Scientist: The target is a DUF5655 domain-containing protein from the Bacteroidota/Chlorobiota group: MNTFALEIWDDEGRKCSFYSVRRIHASENETDLFFNKYDQLPEYKRAAQQLLSFILDSIGDEHGAIDALFNRFENEVTGLPNKGRVQIGALVFLYPNFPLRLYALRIKNREDLVVLFNGGVKSAQTNQASSGLNIKWREACRFAQRIEEALRTREIIVDAKNRKLKSSDNSSEIIL

The starting design is a 65-residue minibinder: MRKEKVYRLAAEATLEFVEKGYSLDQVVEETVKFMEERGEAPIVAIFLVEKQTKRYMEAIEELRR

In silico complex, binder last:
Amino acid sequence: MNTFALEIWDDEGRKCSFYSVRRIHASENETDLFFNKYDQLPEYKRAAQQLLSFILDSIGDEHGAIDALFNRFENEVTGLPNKGRVQIGALVFLYPNFPLRLYALRIKNREDLVVLFNGGVKSAQTNQASSGLNIKWREACRFAQRIEEALRTREIIVDAKNRKLKSSDNSSEIIL
Amino acid sequence: MRKEKVYRLAAEATLEFVEKGYSLDQVVEETVKFMEERGEAPIVAIFLVEKQTKRYMEAIEELRR
Repeated sequence: MNTFALEIWDDEGRKCSFYSVRRIHASENETDLFFNKYDQLPEYKRAAQQLLSFILDSIGDEHGAIDALFNRFENEVTGLPNKGRVQIGALVFLYPNFPLRLYALRIKNREDLVVLFNGGVKSAQTNQASSGLNIKWREACRFAQRIEEALRTREIIVDAKNRKLKSSDNSSEIIL
Repeated sequence: MRKEKVYRLAAEATLEFVEKGYSLDQVVEETVKFMEERGEAPIVAIFLVEKQTKRYMEAIEELRR
């Protein structure tokens, strides 16, 4: 079992805070690795920007982690962005043939806490691209399973008042 | 990237440029330039600077009403 840190990715949203996971010996969390990678690839840079807006504006500020935006079920995790056409009031969320997936876990029974993982290119244009996304999906599921187990055993606790995850031993870092 | 550094830079730049009469767009552009010149401009940091600068400008306008 590989140890990882559960760390804040962005907690300034009006409706939702985001965590990510960082492998203990890595200098960057998995979500920063994802965005830095696709920022450097011109064919995916615009998609990465759209996904950032979906996460930080639509989920973080406007709507929270509501079921309508977390509708791409992939076992223990959800793939972002949403599948199909989602309408919230006058707003429409539609991402036809969107080339990226980023995997996430909503904290159970809350719309204000999300853990982001990694992802990759959805398209099966090459065997390498399809294999790479599958690896990231399996890793995200293992992270999610460990996090859910830690919540169930109260190794980590939801601080509902402050919209935070905390270690039960009050450590400044959450290491799982 | 260190998100608290990004937020601190956005707040400092907003206060300075607002007092000089810069528009929201000008403040955002100058803050991003400042960060890029120091090698602090991955895609997430740029997005957060723009977002936080807009929030600060909106808050300042509400206080001046």

How does it sit?

Colleague: The model cannot place it with confidence. All structures and outcomes here are computed, and none has been checked by experiment.

Scientist: What does the binder substitution P42N do?

Colleague: P42 is a loop residue with no assignable contacts. The candidate far outperforms the start in silico and becomes the working design. N42 only grazes target N36 and D39, so the benefit may come from freeing the backbone just before helix 3.

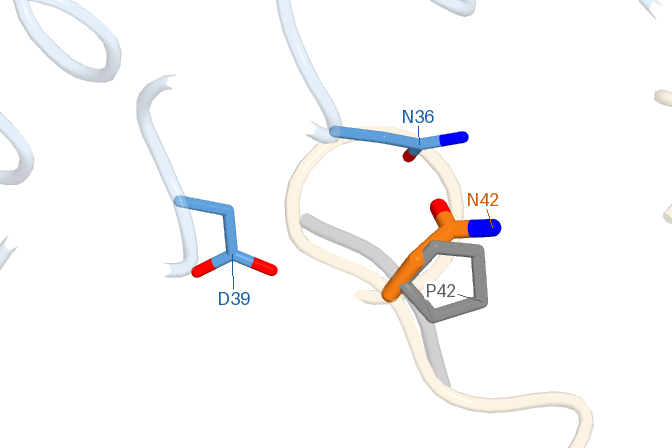
P42N near target N36 and D39, with the old side chain gray, the new one orange and target residues blue. Here and below, any dashes link polar atoms that lie close in one sampled model; the text follows the consensus of the predictions, so the two can differ.

Scientist: And I43R+F47Q, in helix 3?

Colleague: I43 rests against target F35, D39, A48, Q49 and L52, and F47 against L52, S53 and L56. The model finds this candidate far less likely to bind. No reliable pose remains, probably because polar side chains suit that largely hydrophobic patch poorly.

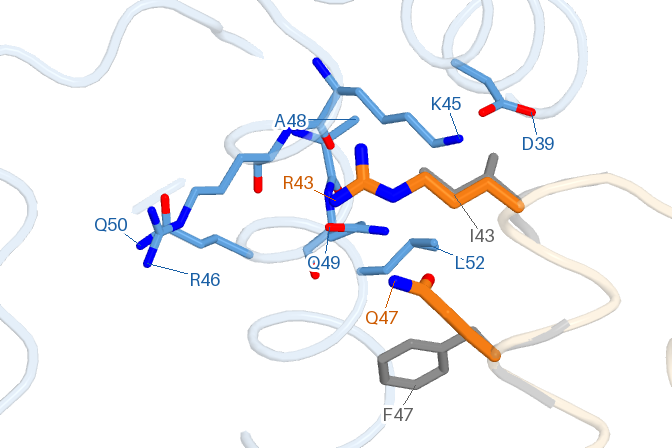
I43R+F47Q overlaid on the earlier pose, near target D39, Q49 and L52.

Scientist: What about F47M+L48Y+K51N?

Colleague: F47 covers that patch, L48 brushes target D10 and L56, and K51 forms salt bridges with target D57 and D61. This underperforms badly in silico, with no convincing placement. Losing the ring or the charge could be responsible, as could crowding from tyrosine.

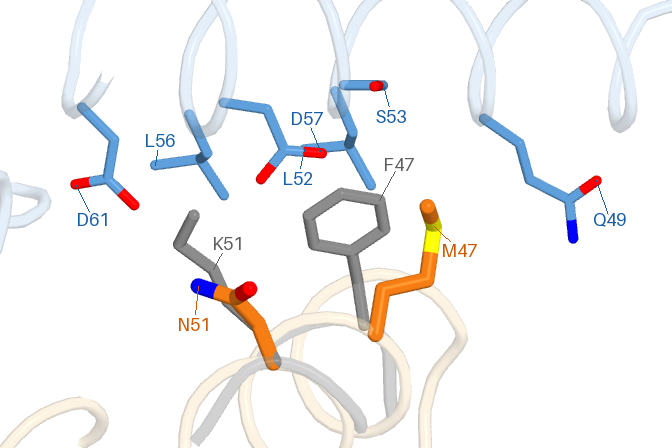
F47M and K51N overlaid on the earlier pose, near target L52, L56, D57 and D61.

Scientist: How does V44I fare?

Colleague: V44, in helix 3, contacts target W9, F35 and L52. Predicted binding is about the same, so valine stays. Isoleucine keeps those partners and adds D32, suggesting room for an extra methyl group but little reward.

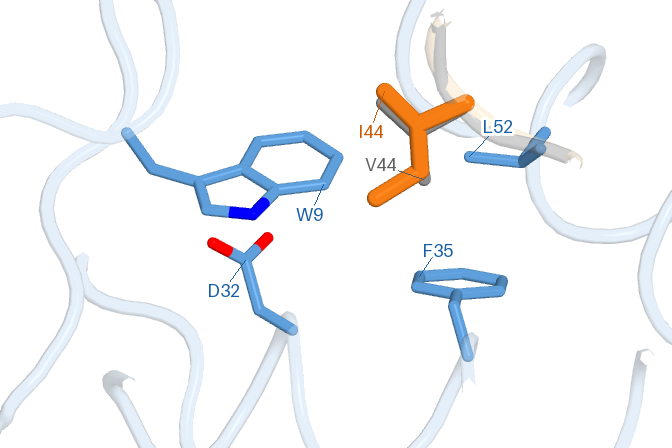
V44I beside target W9, D32, F35 and L52.

Scientist: And K3R+V32S+N42P?

Colleague: K3, in helix 1, lies against target W9 and D10, hydrogen-bonds to W9's backbone and pairs with D32. Binder V32, in helix 2, has no stable partner, and N42 has only its glancing contacts. The candidate underperforms in silico. R3 keeps just the backbone bond and P42 skims target N36, but no single substitution can be blamed.

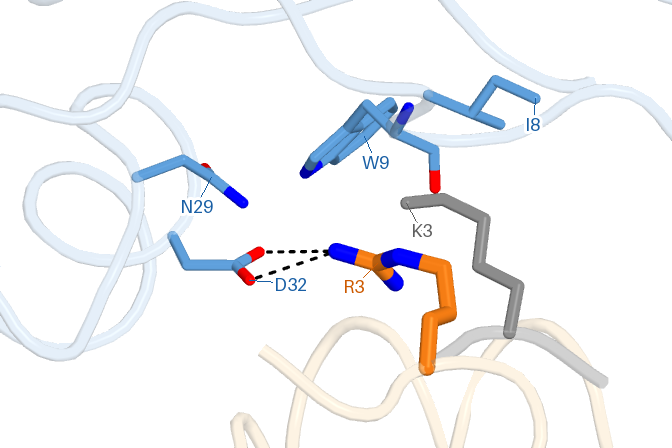
K3R near target I8, W9, N29 and D32, with the old binder overlaid on the new pose.

Scientist: What if K3R alone replaces the lysine holding target W9, D10 and D32?

Colleague: Binding becomes less likely, by the model. The pose shifts, R3 engages target D10, E12 and D61, and binder Y7 loses its contacts with D10 and E12. Arginine's broader head may favor a different arrangement despite the same charge.

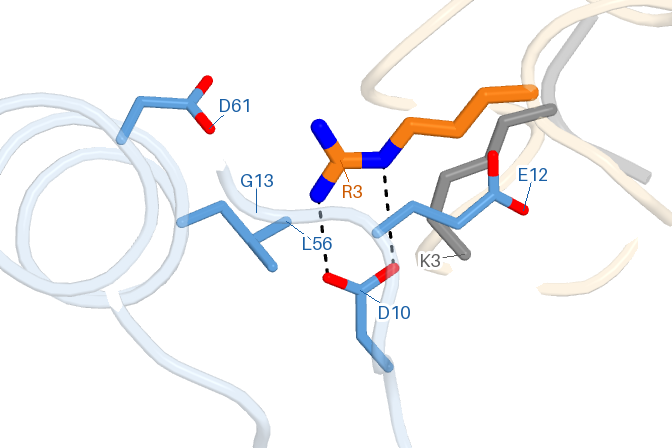
K3R near target D10, E12 and D61, with the old binder overlaid on the new pose.

Scientist: What happens with I43K+F47H+K51I?

Colleague: I43 and F47 share target L52, while K51 pairs with D57 and D61. In silico this heavily underperforms, and its position is unresolved. It puts polar groups at the hydrophobic patch and a hydrocarbon by the acids, plausibly mismatching both.

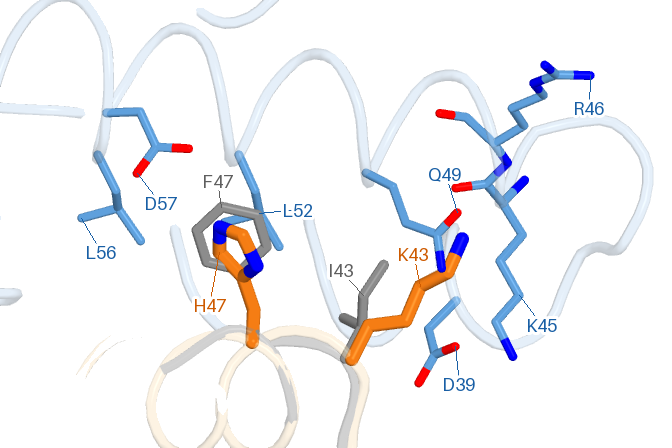
I43K and F47H overlaid on the earlier pose, near target D39, Q49, L52 and L56.

Scientist: And I43D+V44Y+K51V?

Colleague: I43 and V44 both touch target F35 and L52, and K51 supplies those salt bridges. This one is much less likely to bind, by the model, and finds no dependable pose. Aspartate near target D39, a bulky tyrosine and the missing positive charge could each contribute.

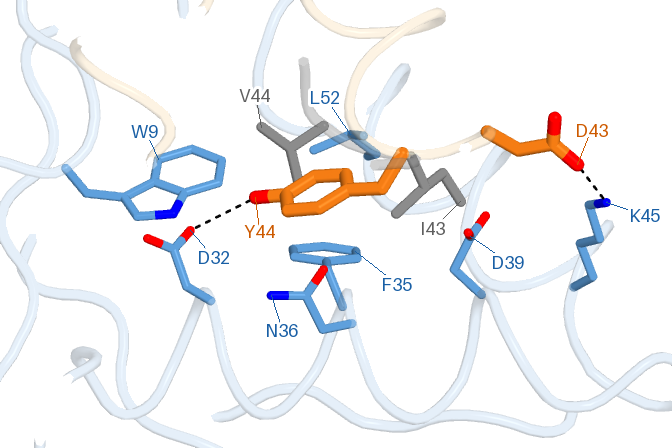
I43D and V44Y with target W9, F35, D39 and L52.

Scientist: What about V27L+V32K+A45L?

Colleague: Neither the helix 2 valines nor A45 in helix 3 consistently touches the target. The candidate outperforms the working design by a wide margin in silico and replaces it. The new side chains also lack stable contacts. Elsewhere, binder R2 gains a bond to target W9's backbone and a salt bridge with D32, and K3 pairs with target E12, while K3 and Y7 lose some contacts. Better helix stability or internal packing is possible, but direct contacts don't explain the gain.

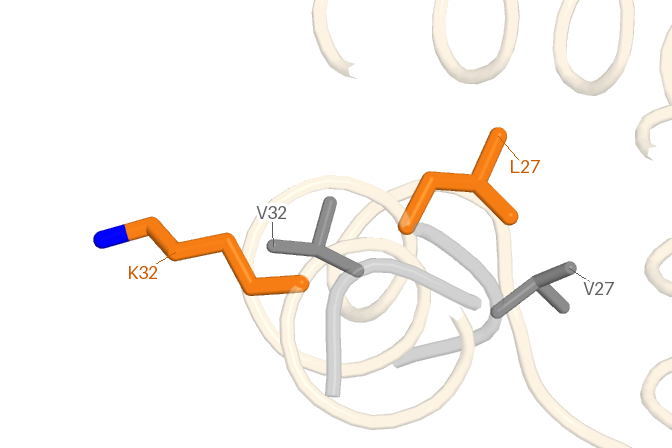
V27L and V32K, with the old binder overlaid on the new pose and no target residue close enough to draw.

Scientist: How does I43S+K51N+R55K compare?

Colleague: I43 occupies the hydrophobic patch, K51 meets target L56, D57 and D61, and R55, further along helix 3, grazes E12 and D61. It greatly underperforms in silico. In a shifted pose, S43 hydrogen-bonds to target N36 and D39, while N51 and K55 hold nothing steadily. The new bonds apparently cannot replace the lost packing and salt bridges.

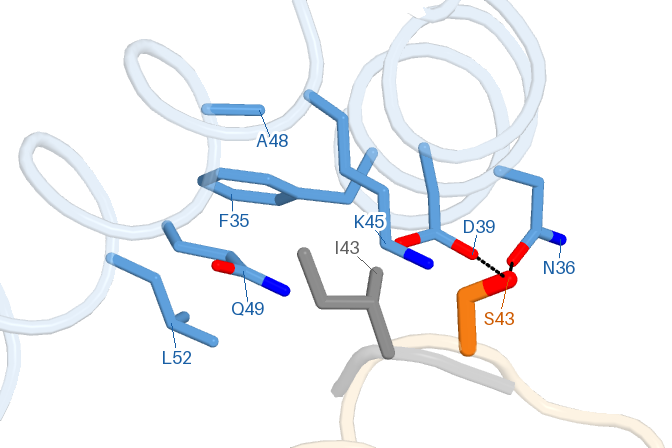
I43S among target F35, N36, D39 and L52.

Scientist: And A41T?

Colleague: A41, in the loop, just reaches target D39. The model rates binding about equally likely, and alanine stays. Threonine makes the same faint contact, as might be expected at the interface's edge.

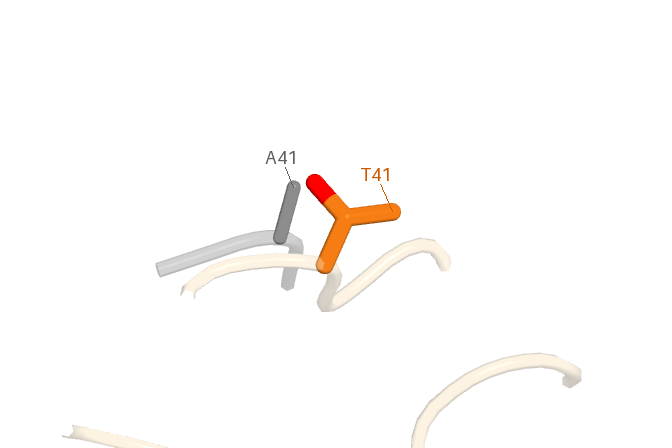
A41T, with no target residue close enough to draw.

Scientist: What does I43K do by itself?

Colleague: I43 still nestles among target F35, D39, A48, Q49 and L52. The candidate is far less likely to bind, by the model, which can no longer place it reliably. This isolates position 43: even with acidic D39 nearby, the site seems to need a hydrophobic side chain.

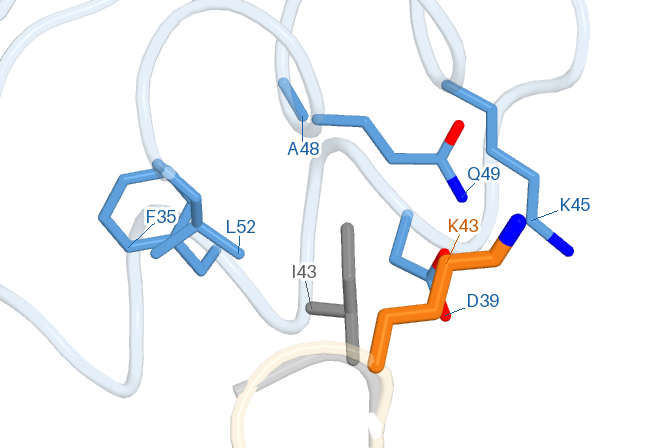
I43K overlaid on the earlier pose, near target F35, D39, Q49 and L52.

Scientist: What about M1D+E50Y?

Colleague: Neither M1, at the N-terminus, nor E50, in helix 3, has a lasting target contact. The pair outperforms in silico and joins the working design. D1 stays unengaged and Y50 brushes target D57. Binder K32 gains a hydrogen bond to target Q49, and I43 a backbone bond to N36, though a few other contacts go. Removing a negative charge near D57 may help, as may aspartate stabilizing the start of helix 1.

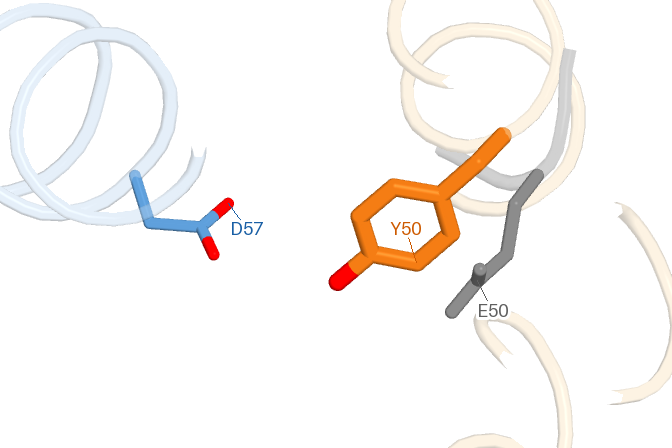
E50Y beside target D57.

Scientist: And K3R+N42Q+F47Y?

Colleague: K3 now pairs with target D11 and E12, N42 skims E28 and N36, and F47 leans on Q49 and L52. Conservative as they look, these substitutions sharply underperform in silico, leaving no trustworthy pose. K3R hurts alone in an earlier design, and burying tyrosine's hydroxyl could add a penalty.

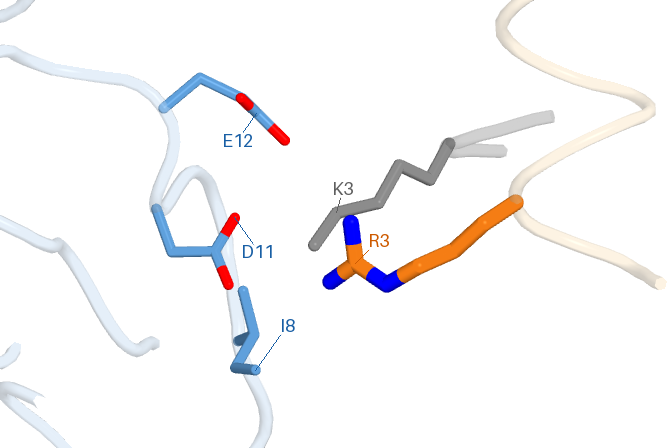
K3R overlaid on the earlier pose, near target I8, D11 and E12.

Scientist: How about I43K+R55L?

Colleague: I43 fills its usual site, and R55 now lies along target E12 and forms a salt bridge with D61. By the model, binding is much less likely, and the placement is uncertain. I43K could account for that, so the cost of R55L is unknown.

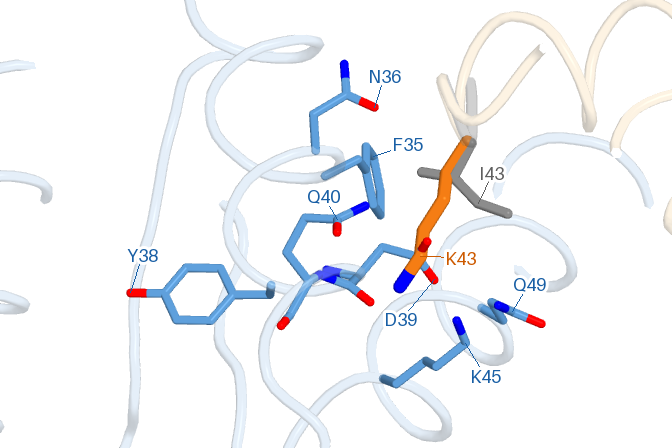
I43K overlaid on the earlier pose, near target F35, N36, D39 and Q49.

Scientist: What does L48A do?

Colleague: L48 now presses against target D10 and L56. The candidate underperforms severely in silico. Alanine makes no persistent contact, and binder I43 and F47 each lose a packing partner. Leucine's bulk probably helps seat helix 3.

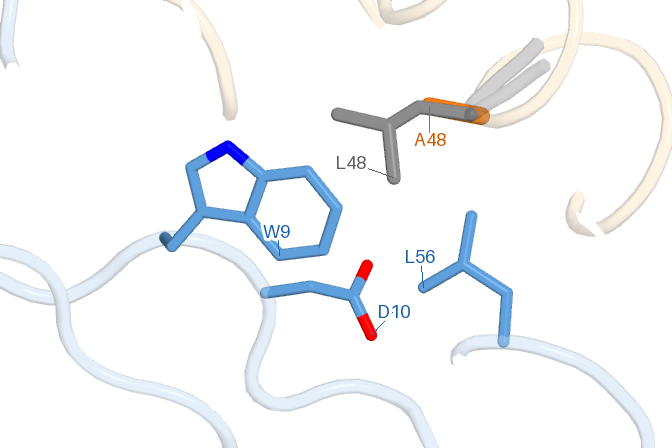
L48A beside target W9, D10 and L56.

Scientist: And K3R+I43K?

Colleague: K3 bridges to target D11 and E12, and I43 sits between F35 and L52. The model makes this far less likely to bind. R3 keeps D11 and touches target I8 but loses E12. K43 has a backbone bond to target D39 and rests only against Q49, again pointing to lost hydrophobic packing.

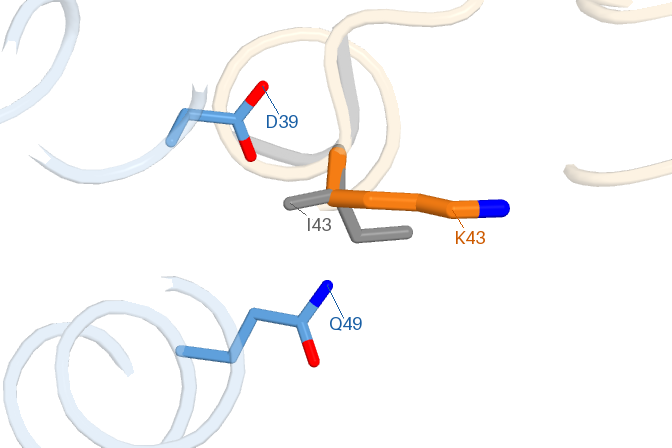
I43K near target D39 and Q49, with the old binder overlaid on the new pose.

Scientist: What about Y50K+Q52N, both in helix 3?

Colleague: Y50 lightly touches target D57, and Q52 target E12. This underperforms the working design in silico. Neither replacement holds a contact, and the hydrogen bonds from binder K32 and I43 disappear. Simply offering a positive charge near D57 seems insufficient, although either substitution could cause the decline.

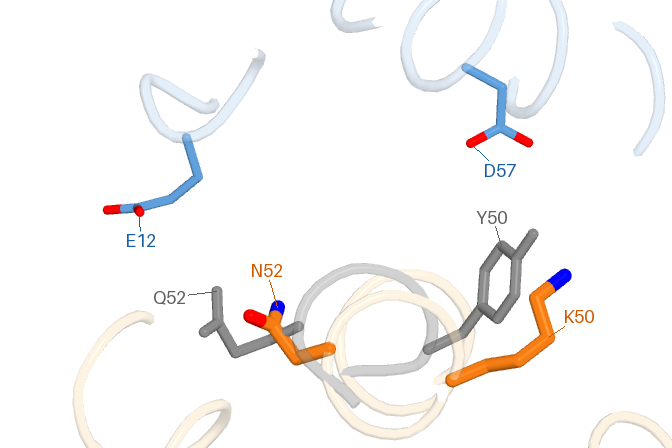
Y50K+Q52N with target E12 and D57.

Scientist: Which design comes out best overall?

Colleague: The one carrying M1D+V27L+V32K+P42N+A45L+E50Y, which has a confidently predicted interface and far outperforms the start in silico: DRKEKVYRLAAEATLEFVEKGYSLDQLVEETKKFMEERGEANIVLIFLVYKQTKRYMEAIEELRR

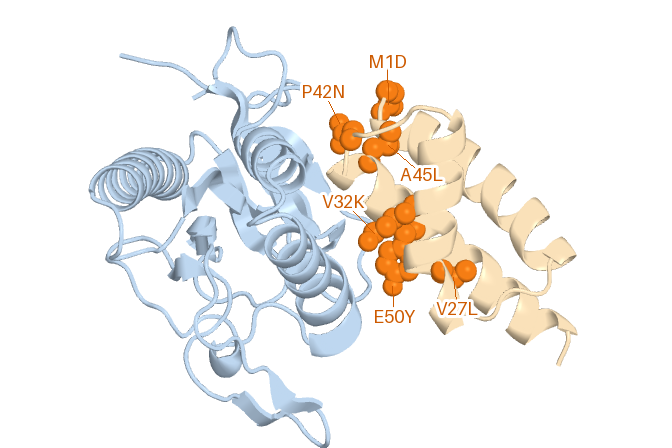
The final complex, with the target pale blue, the binder pale orange and side chains that differ from the start as orange spheres.

Scientist: So what does this target want from a binder?

Colleague: The predictions favor a hydrophobic helix face, made of binder I43, V44, F47 and L48, against target W9, F35, L52 and L56. Single substitutions argue for a nonpolar residue at 43 and bulk at 48, while 44 accepts valine or isoleucine.

They also favor positive charges around that face: binder R2 by target D32, K3 by D11 and E12, K51 by D57 and D61, and R55 by D61. Support for F47, K51 and R55 comes from contacts and combined substitutions, and for R2 from contacts alone. Residues with little direct contact matter too, including N42 and, as groups, L27 with K32 and L45, and D1 with Y50.

The model advises against charged or polar residues at 43, shrinking L48, removing the flanking positive charges, and treating arginine as equivalent to lysine at position 3.